# Mutations in a minibinder against a Sphingomonas response regulator

The target was a response regulator from Sphingomonas.

Target sequence: MPTSEENSVILLVDDEPAYAQIMSALAASMGHRLDHVANAADLPAWLDTKQYALILMDVEMPGIDGYKATAAIRSRGGWAIEVPIIAFTTLGKSRDADRFVAAGMDGVLAKPFGIVESAATLRQWLHDGKAPKRTRQTLEALLGAQQAATMFDRFYVSLAEAVELVDQGGDKARIGHKIGGLAGTLGLGVLSAAWLAMQDGGADHTWPTVRALSLDAIARRAG

Starting binder sequence: MEELADLLEEWFDLWFEDFEVYPPPGNRANYYEYFIKGFDLFIAFLKRKIKKLKKKKKKKKKK

Computed backbone of the complex, before any changes:
Amino acid sequence: MPTSEENSVILLVDDEPAYAQIMSALAASMGHRLDHVANAADLPAWLDTKQYALILMDVEMPGIDGYKATAAIRSRGGWAIEVPIIAFTTLGKSRDADRFVAAGMDGVLAKPFGIVESAATLRQWLHDGKAPKRTRQTLEALLGAQQAATMFDRFYVSLAEAVELVDQGGDKARIGHKIGGLAGTLGLGVLSAAWLAMQDGGADHTWPTVRALSLDAIARRAG
Amino acid sequence: MEELADLLEEWFDLWFEDFEVYPPPGNRANYYEYFIKGFDLFIAFLKRKIKKLKKKKKKKKKK
Repeated sequence: MPTSEENSVILLVDDEPAYAQIMSALAASMGHRLDHVANAADLPAWLDTKQYALILMDVEMPGIDGYKATAAIRSRGGWAIEVPIIAFTTLGKSRDADRFVAAGMDGVLAKPFGIVESAATLRQWLHDGKAPKRTRQTLEALLGAQQAATMFDRFYVSLAEAVELVDQGGDKARIGHKIGGLAGTLGLGVLSAAWLAMQDGGADHTWPTVRALSLDAIARRAG
Repeated sequence: MEELADLLEEWFDLWFEDFEVYPPPGNRANYYEYFIKGFDLFIAFLKRKIKKLKKKKKKKKKK
């Protein structure tokens, strides 16, 4: 008997039907479902019936205050405090970071968007949620920003070295266990799951895929 | 830049010896719980190390 996981659904709040169609197809390609709400007035009814794993909130809709809608979601408590809410906006609006944070948003997905980059971003939010942000903030509070940044930098050096070792024929299971553990400790769950899976040799986590994820992560931390 | 930056790898060495067994490889359904449990323990480890460093610094000042 199949069991549906109600918390695996993405909610898109955007008045443009074309984005709903594109994002639904993208979510489906990753094994997820998407609900679309075109009018913020309908949002409470949807939230009363489902818990979402990710909310994409358009902050540029005419007549709809996406920031106010975000604050209202956060005020519901429980899962609604923890769910990632991502601003779905043009690149120019990404400079409004203080406003996003004040409203309770966790990140940005730019419009127009590349399919590959958007899939990677959505996969990260769906898998990790707020864990990377929460981890970074907790470490910064304990260690200061400089030491926390150094700890992450040291990890990325280790990650690059691990890619090299595996390319040279190193022990995938042992190296995967080490890197998977370090990445998981830092809240980098996509990387952690990929490297840990090399211990069991599963088809979903073959070395070319793990390698590509690792090189992408290294490149993005530099920018 | 020095002692605190090294703690992640020190934590990894302890991860096999001092913590409860994580789910076996290939059990992807439990990765989230796995990371939350490990992170809480890592934070406790960091707090202990920071407290130890503050005691060491206080004793140096008294001498």

All structures and outcomes were computed, not measured, with each effect judged by comparing predicted interfaces.

## The binder's aromatic positions and loops

The first variant, F12->Y + F16->W + P25->V + Y31->F, left computed binding about the same. It exchanged aromatic side chains on both binder helices and replaced a loop proline. Neither it nor the starting design could be placed reliably on the target, and the start remained the running best.

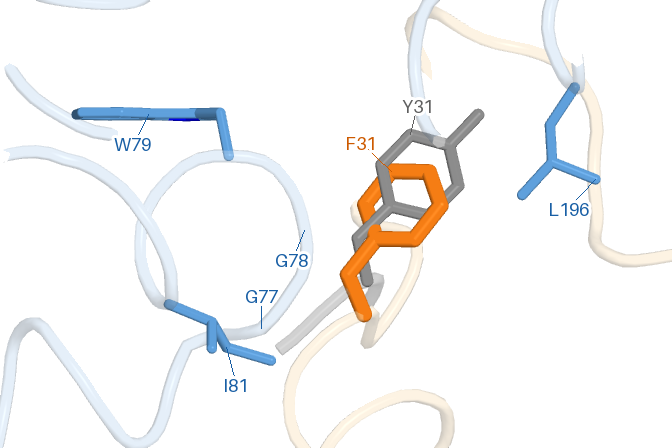
Y31->F, with the old binder overlaid on the new pose, the old side chain gray, the new one orange, and target residues including W79, I81 and L196 blue. Here and below, any dashes link polar atoms that lie close in one sampled model; a bond that most other predictions lack is treated as absent in the text.

W11->Y + W15->T + R28->Y + F35->S was predicted to bind more weakly than the start. Two large aromatic residues became small polar ones, but without a dependable pose the loss could not be traced to contacts.

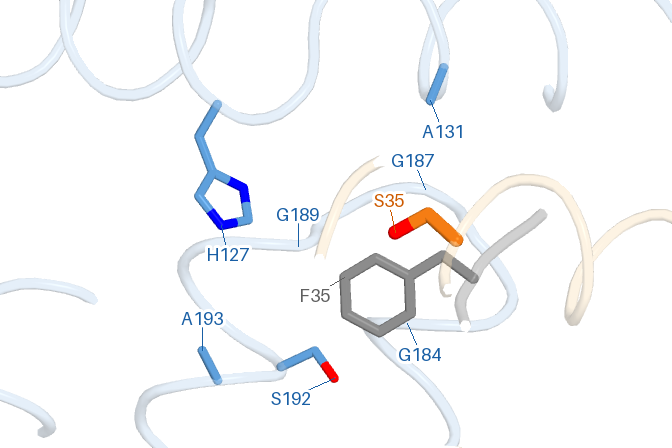
F35->S, with target residues including H127, G184, G189 and S192.

N27->S made no appreciable difference to computed binding and was not kept. The serine, in the loop between the binder's helices, had no consistent partner on the target.

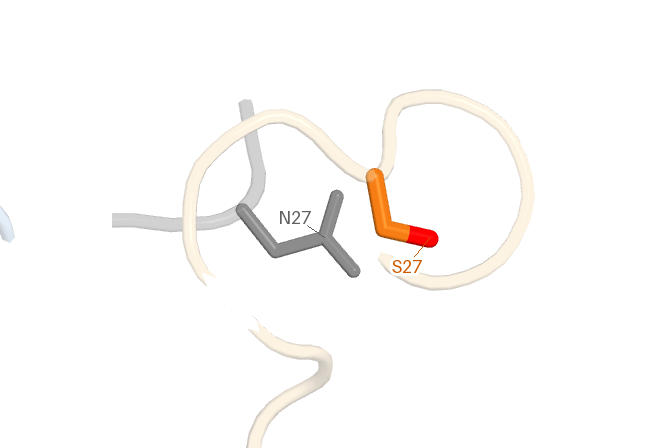
N27->S, with no target residue close enough to draw.

M1->N + I50->S gave a predicted loss. Hydrophobic side chains at the binder's N-terminus and on helix 2 became polar, but the binding mode remained too uncertain to show which mattered.

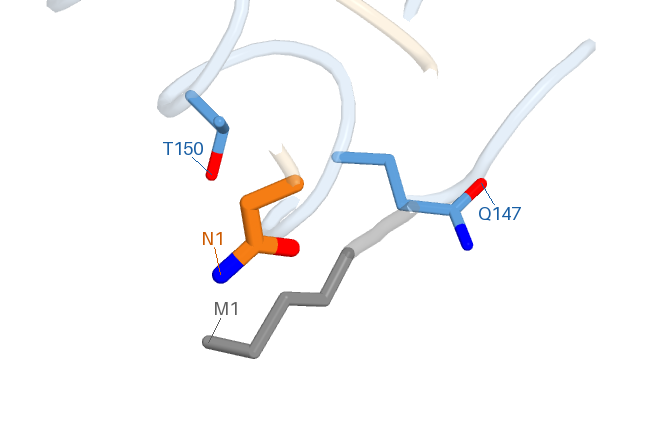
M1->N, with target Q147 and T150.

## Binder helix 1 and the opposing target helices

E3->L + L4->G + F12->S + W15->L was predicted to bind more tightly and became the running best. Unlike the start, it adopted a well-defined pose. Binder L3 and G4 formed backbone hydrogen bonds with target Q147, against which L3 also rested. Further along helix 1, S12 met target L182, and L15 lay against G181 and L182. Smaller side chains may have let the helix approach more closely, although no single mutation could be credited.

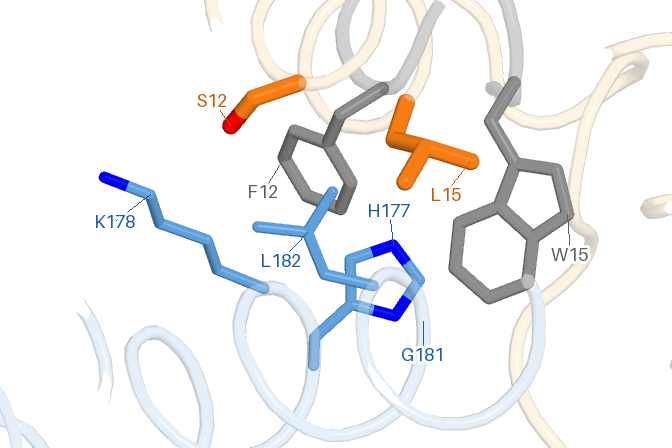
F12->S + W15->L, with target H177, K178, G181 and L182.

With L8->V + L15->Q, computed binding went down sharply. In the running best, binder L8 sat among target M151, R154, F155 and L182, a largely hydrophobic pocket, while L15 covered G181 and L182. The variant had no reliable pose. Valine is shorter than leucine and less suited to a helix, and glutamine is polar, so either could have undermined this packing.

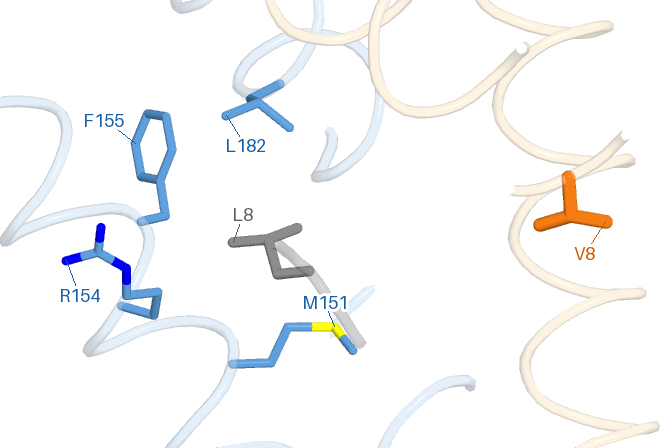
L8->V, with the variant overlaid on the earlier pose beside target M151, R154, F155 and L182.

L8->A + E9->D + W11->T + P24->H also produced a large predicted loss, leaving the running best unchanged. Beforehand, binder L8 had occupied its pocket, E9 had formed a salt bridge with target R154, W11 had packed against and hydrogen-bonded to T185, and P24 had grazed Q199. Afterwards the binder could no longer be placed with confidence. Both variants that shortened L8 thus lost the pose, suggesting that the pocket needs leucine's reach, though neither tested it alone.

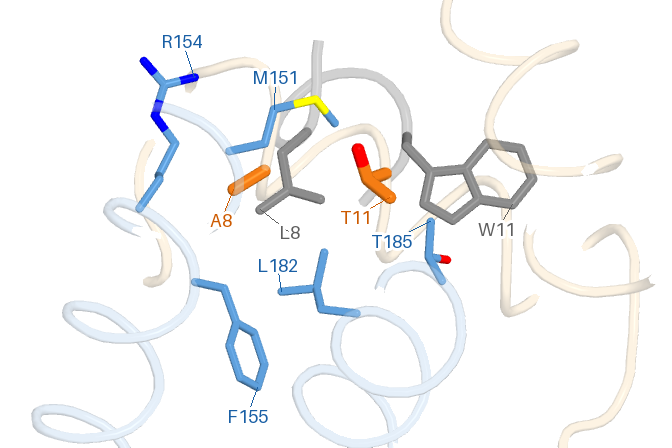
L8->A + W11->T, with target M151, R154, F155, L182 and T185.

## Binder helix 2 and the preceding loop

The modelled interface deteriorated with P25->W + K47->Y, and the pair was dropped. Binder P25 had only brushed target D200, whereas K47 on helix 2 had lain against L142. Neither aromatic replacement held a consistent contact, so the added bulk apparently offered nothing in return.

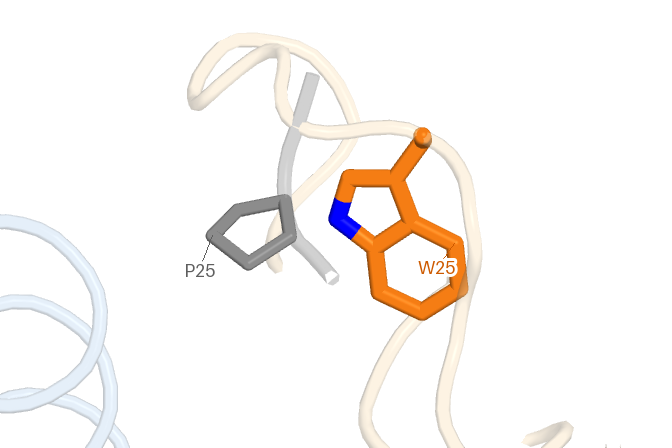
P25->W, with the old binder overlaid on the new pose and no target residue within drawing range.

Y32->R + G38->L brought a predicted gain and was carried forward. Binder Y32 had grazed target H127, while R32 reached the target's own M1. Position 38, previously without a stable contact, now set a leucine against target G181 and T185. Elsewhere, binder A5 gained contact with target T150, and P24 with H177 and L196. Leucine favors a helix more than glycine does and can fill the space over a target glycine, a plausible contribution that was not isolated.

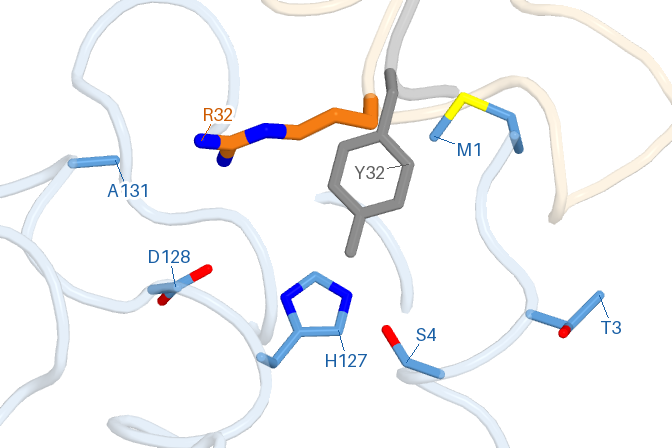
Y32->R, with target residues including M1, H127 and D128.

Computed binding went up again with F35->R, which joined the running best. The phenylalanine had rested on target G184, G189, S192 and L196. Arginine kept the G184 contact and added a hydrogen bond to the backbone of target H127. Binder I43 also gained target T138, while L15 lost G181 and F16 lost R174. This site seemed to suit a long side chain that packs with its stem and bonds through its polar tip.

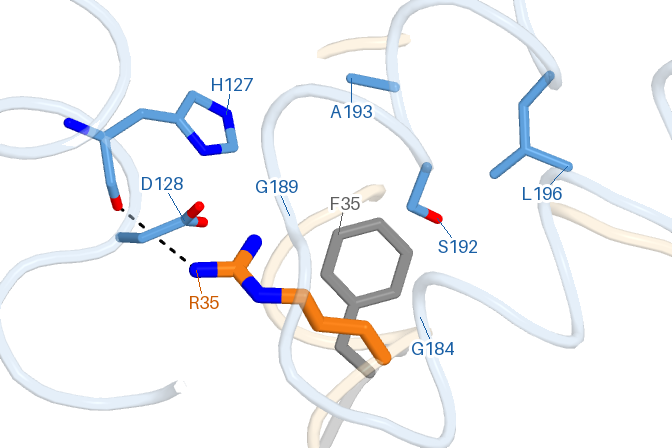
F35->R, with target residues including H127, D128, G184 and G189.

## Around target L142, Q147 and R154

M1->Q left predicted binding essentially level and was set aside. The binder's methionine had made only glancing contact with target Q147. Glutamine formed a backbone hydrogen bond there, which apparently counted for little at the chain end.

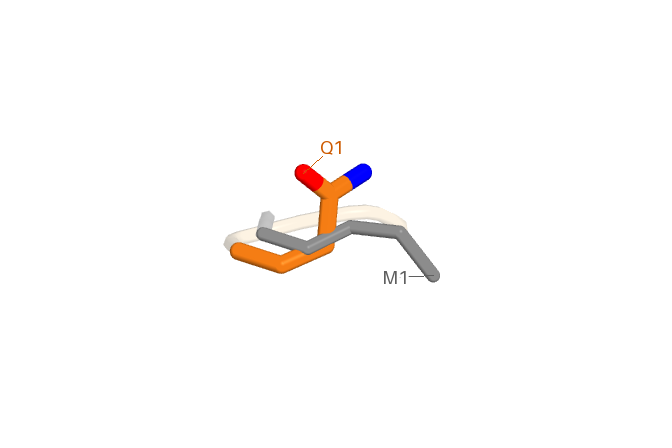
M1->Q, with no target residue near enough to show.

E9->D + I50->L was likewise about neutral in the prediction and was not adopted. Binder D9 preserved the packing and salt bridge with target R154. On helix 2, I50 had touched target L142 and L143, but L50 reached only L143. Binder L15 regained target G181, while I43 lost T138 and L46 lost L142.

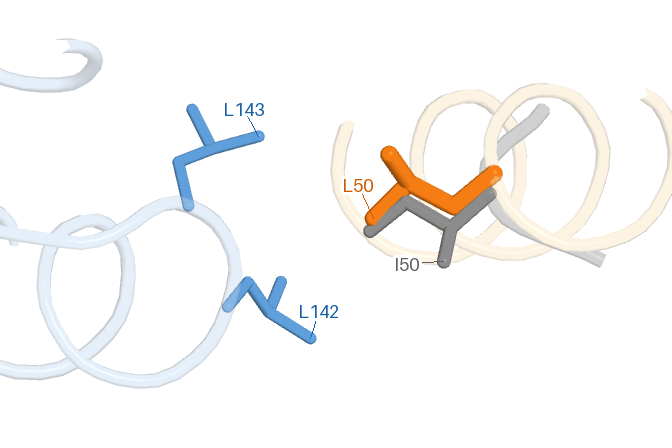
I50->L, with target L142 and L143.

M1->Q + E9->D was predicted to bind more tightly and became the running best. The contacts did not explain this: binder Q1 skimmed target Q147 as methionine had, and D9 paired with R154 as glutamate had. Both mutations had appeared in neutral variants, so the gain could be assigned only to the pair.

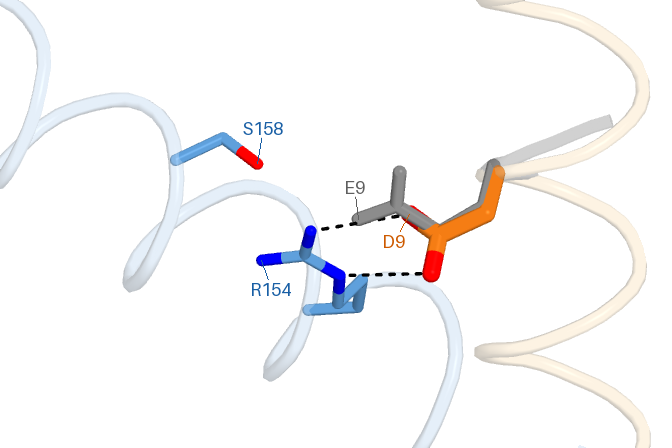
E9->D, with target R154 and S158.

## Around target H177 and L196

F16->E + P24->V lowered computed binding and was rejected. Binder F16 on helix 1 had spanned target H177, K178, G181 and L182. Glutamate retained only K178, adding a salt bridge to it. In the loop, P24 had nestled against target H177, L196 and Q199, whereas valine found no lasting partner. Binder F19 lost target R174, although L15 gained G181 and L182. The new charge pair apparently could not offset the lost packing.

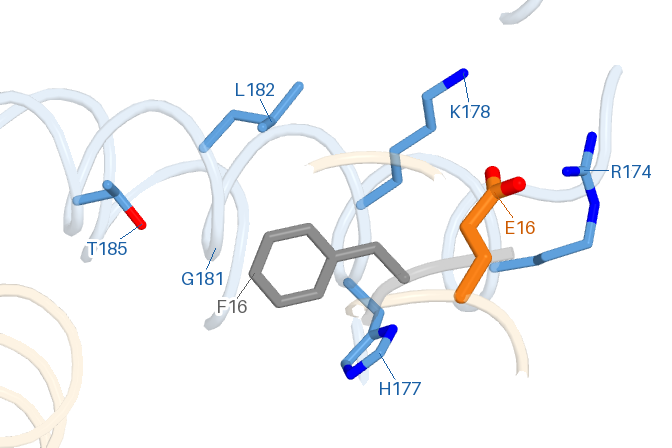
F16->E, with target residues including H177, K178, G181 and L182.

P24->K + R28->E was predicted to bind more weakly than the running best. Lysine kept none of the proline's contacts, and binder position 28 on helix 2 merely traded faint contacts with target A197 and D200 for faint ones with S4 and H127. Binder F16 also lost target K178, and F19 lost R174.

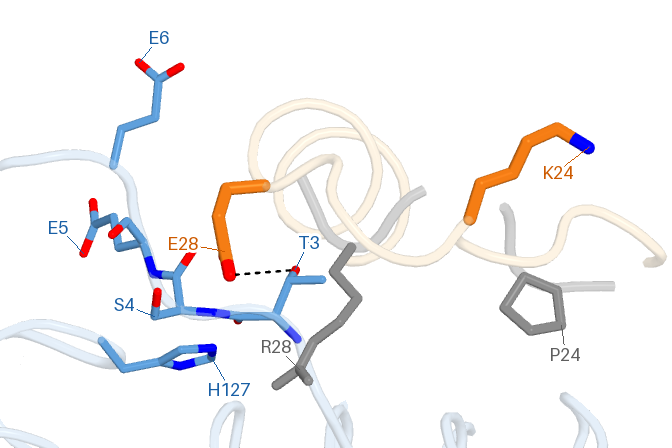
P24->K + R28->E, with the old binder overlaid on the new pose and target residues including S4, E5 and H127.

P24->V alone gave a predicted loss and was not kept. Valine again failed to hold the proline's site. Binder E2 lost target T150 and F16 shifted from G181 and L182 to R174, while L15 gained G181. This isolated the contribution of P24, whose rigid ring probably both fitted the target surface and shaped the loop. It also meant that the earlier loss could not be blamed specifically on F16->E.

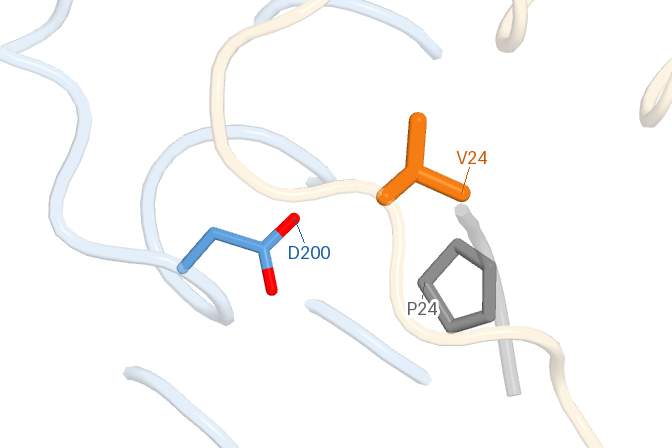
P24->V, with the old binder overlaid on the new pose and target D200.

## The whole interface

The best design overall carried M1->Q + E3->L + L4->G + E9->D + F12->S + W15->L + Y32->R + F35->R + G38->L. It was predicted to bind far more tightly than the start, with a confidently modelled interface.

Final binder sequence: QELGADLLDEWSDLLFEDFEVYPPPGNRANYREYRIKLFDLFIAFLKRKIKKLKKKKKKKKKK

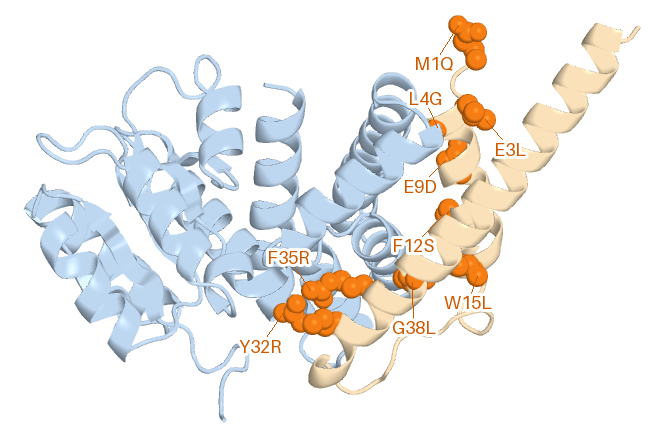
The final complex, with the target pale blue, the binder pale orange and side chains that differ from the start as orange spheres.

On binder helix 1, the predictions favored backbone hydrogen bonds from positions 3 to 5 to target Q147 and T150, leucine at 8 in the M151/F155/L182 pocket, and an acid at 9 facing R154. These were accompanied by tryptophan at 11 on T185, a small residue at 12, leucine at 15 and an aromatic ring at 16, although none was tested alone. In the loop, proline was preferred at 24, against target H177, L196 and Q199.

On helix 2, the clearest preference was for arginine at 35, which in the final model formed a salt bridge with target D128. Binder R32 paired with target E5 and L38 covered G181, while hydrophobic F39, F42, I43, L46 and I50 lined the target surface formed by T135, T138, L139, L142, L143 and M151. The predictions argued against replacing binder P24 and, with evidence only from combined mutations, against shortening L8 or W11, making position 15 polar, or placing aromatic rings at 25 and 47.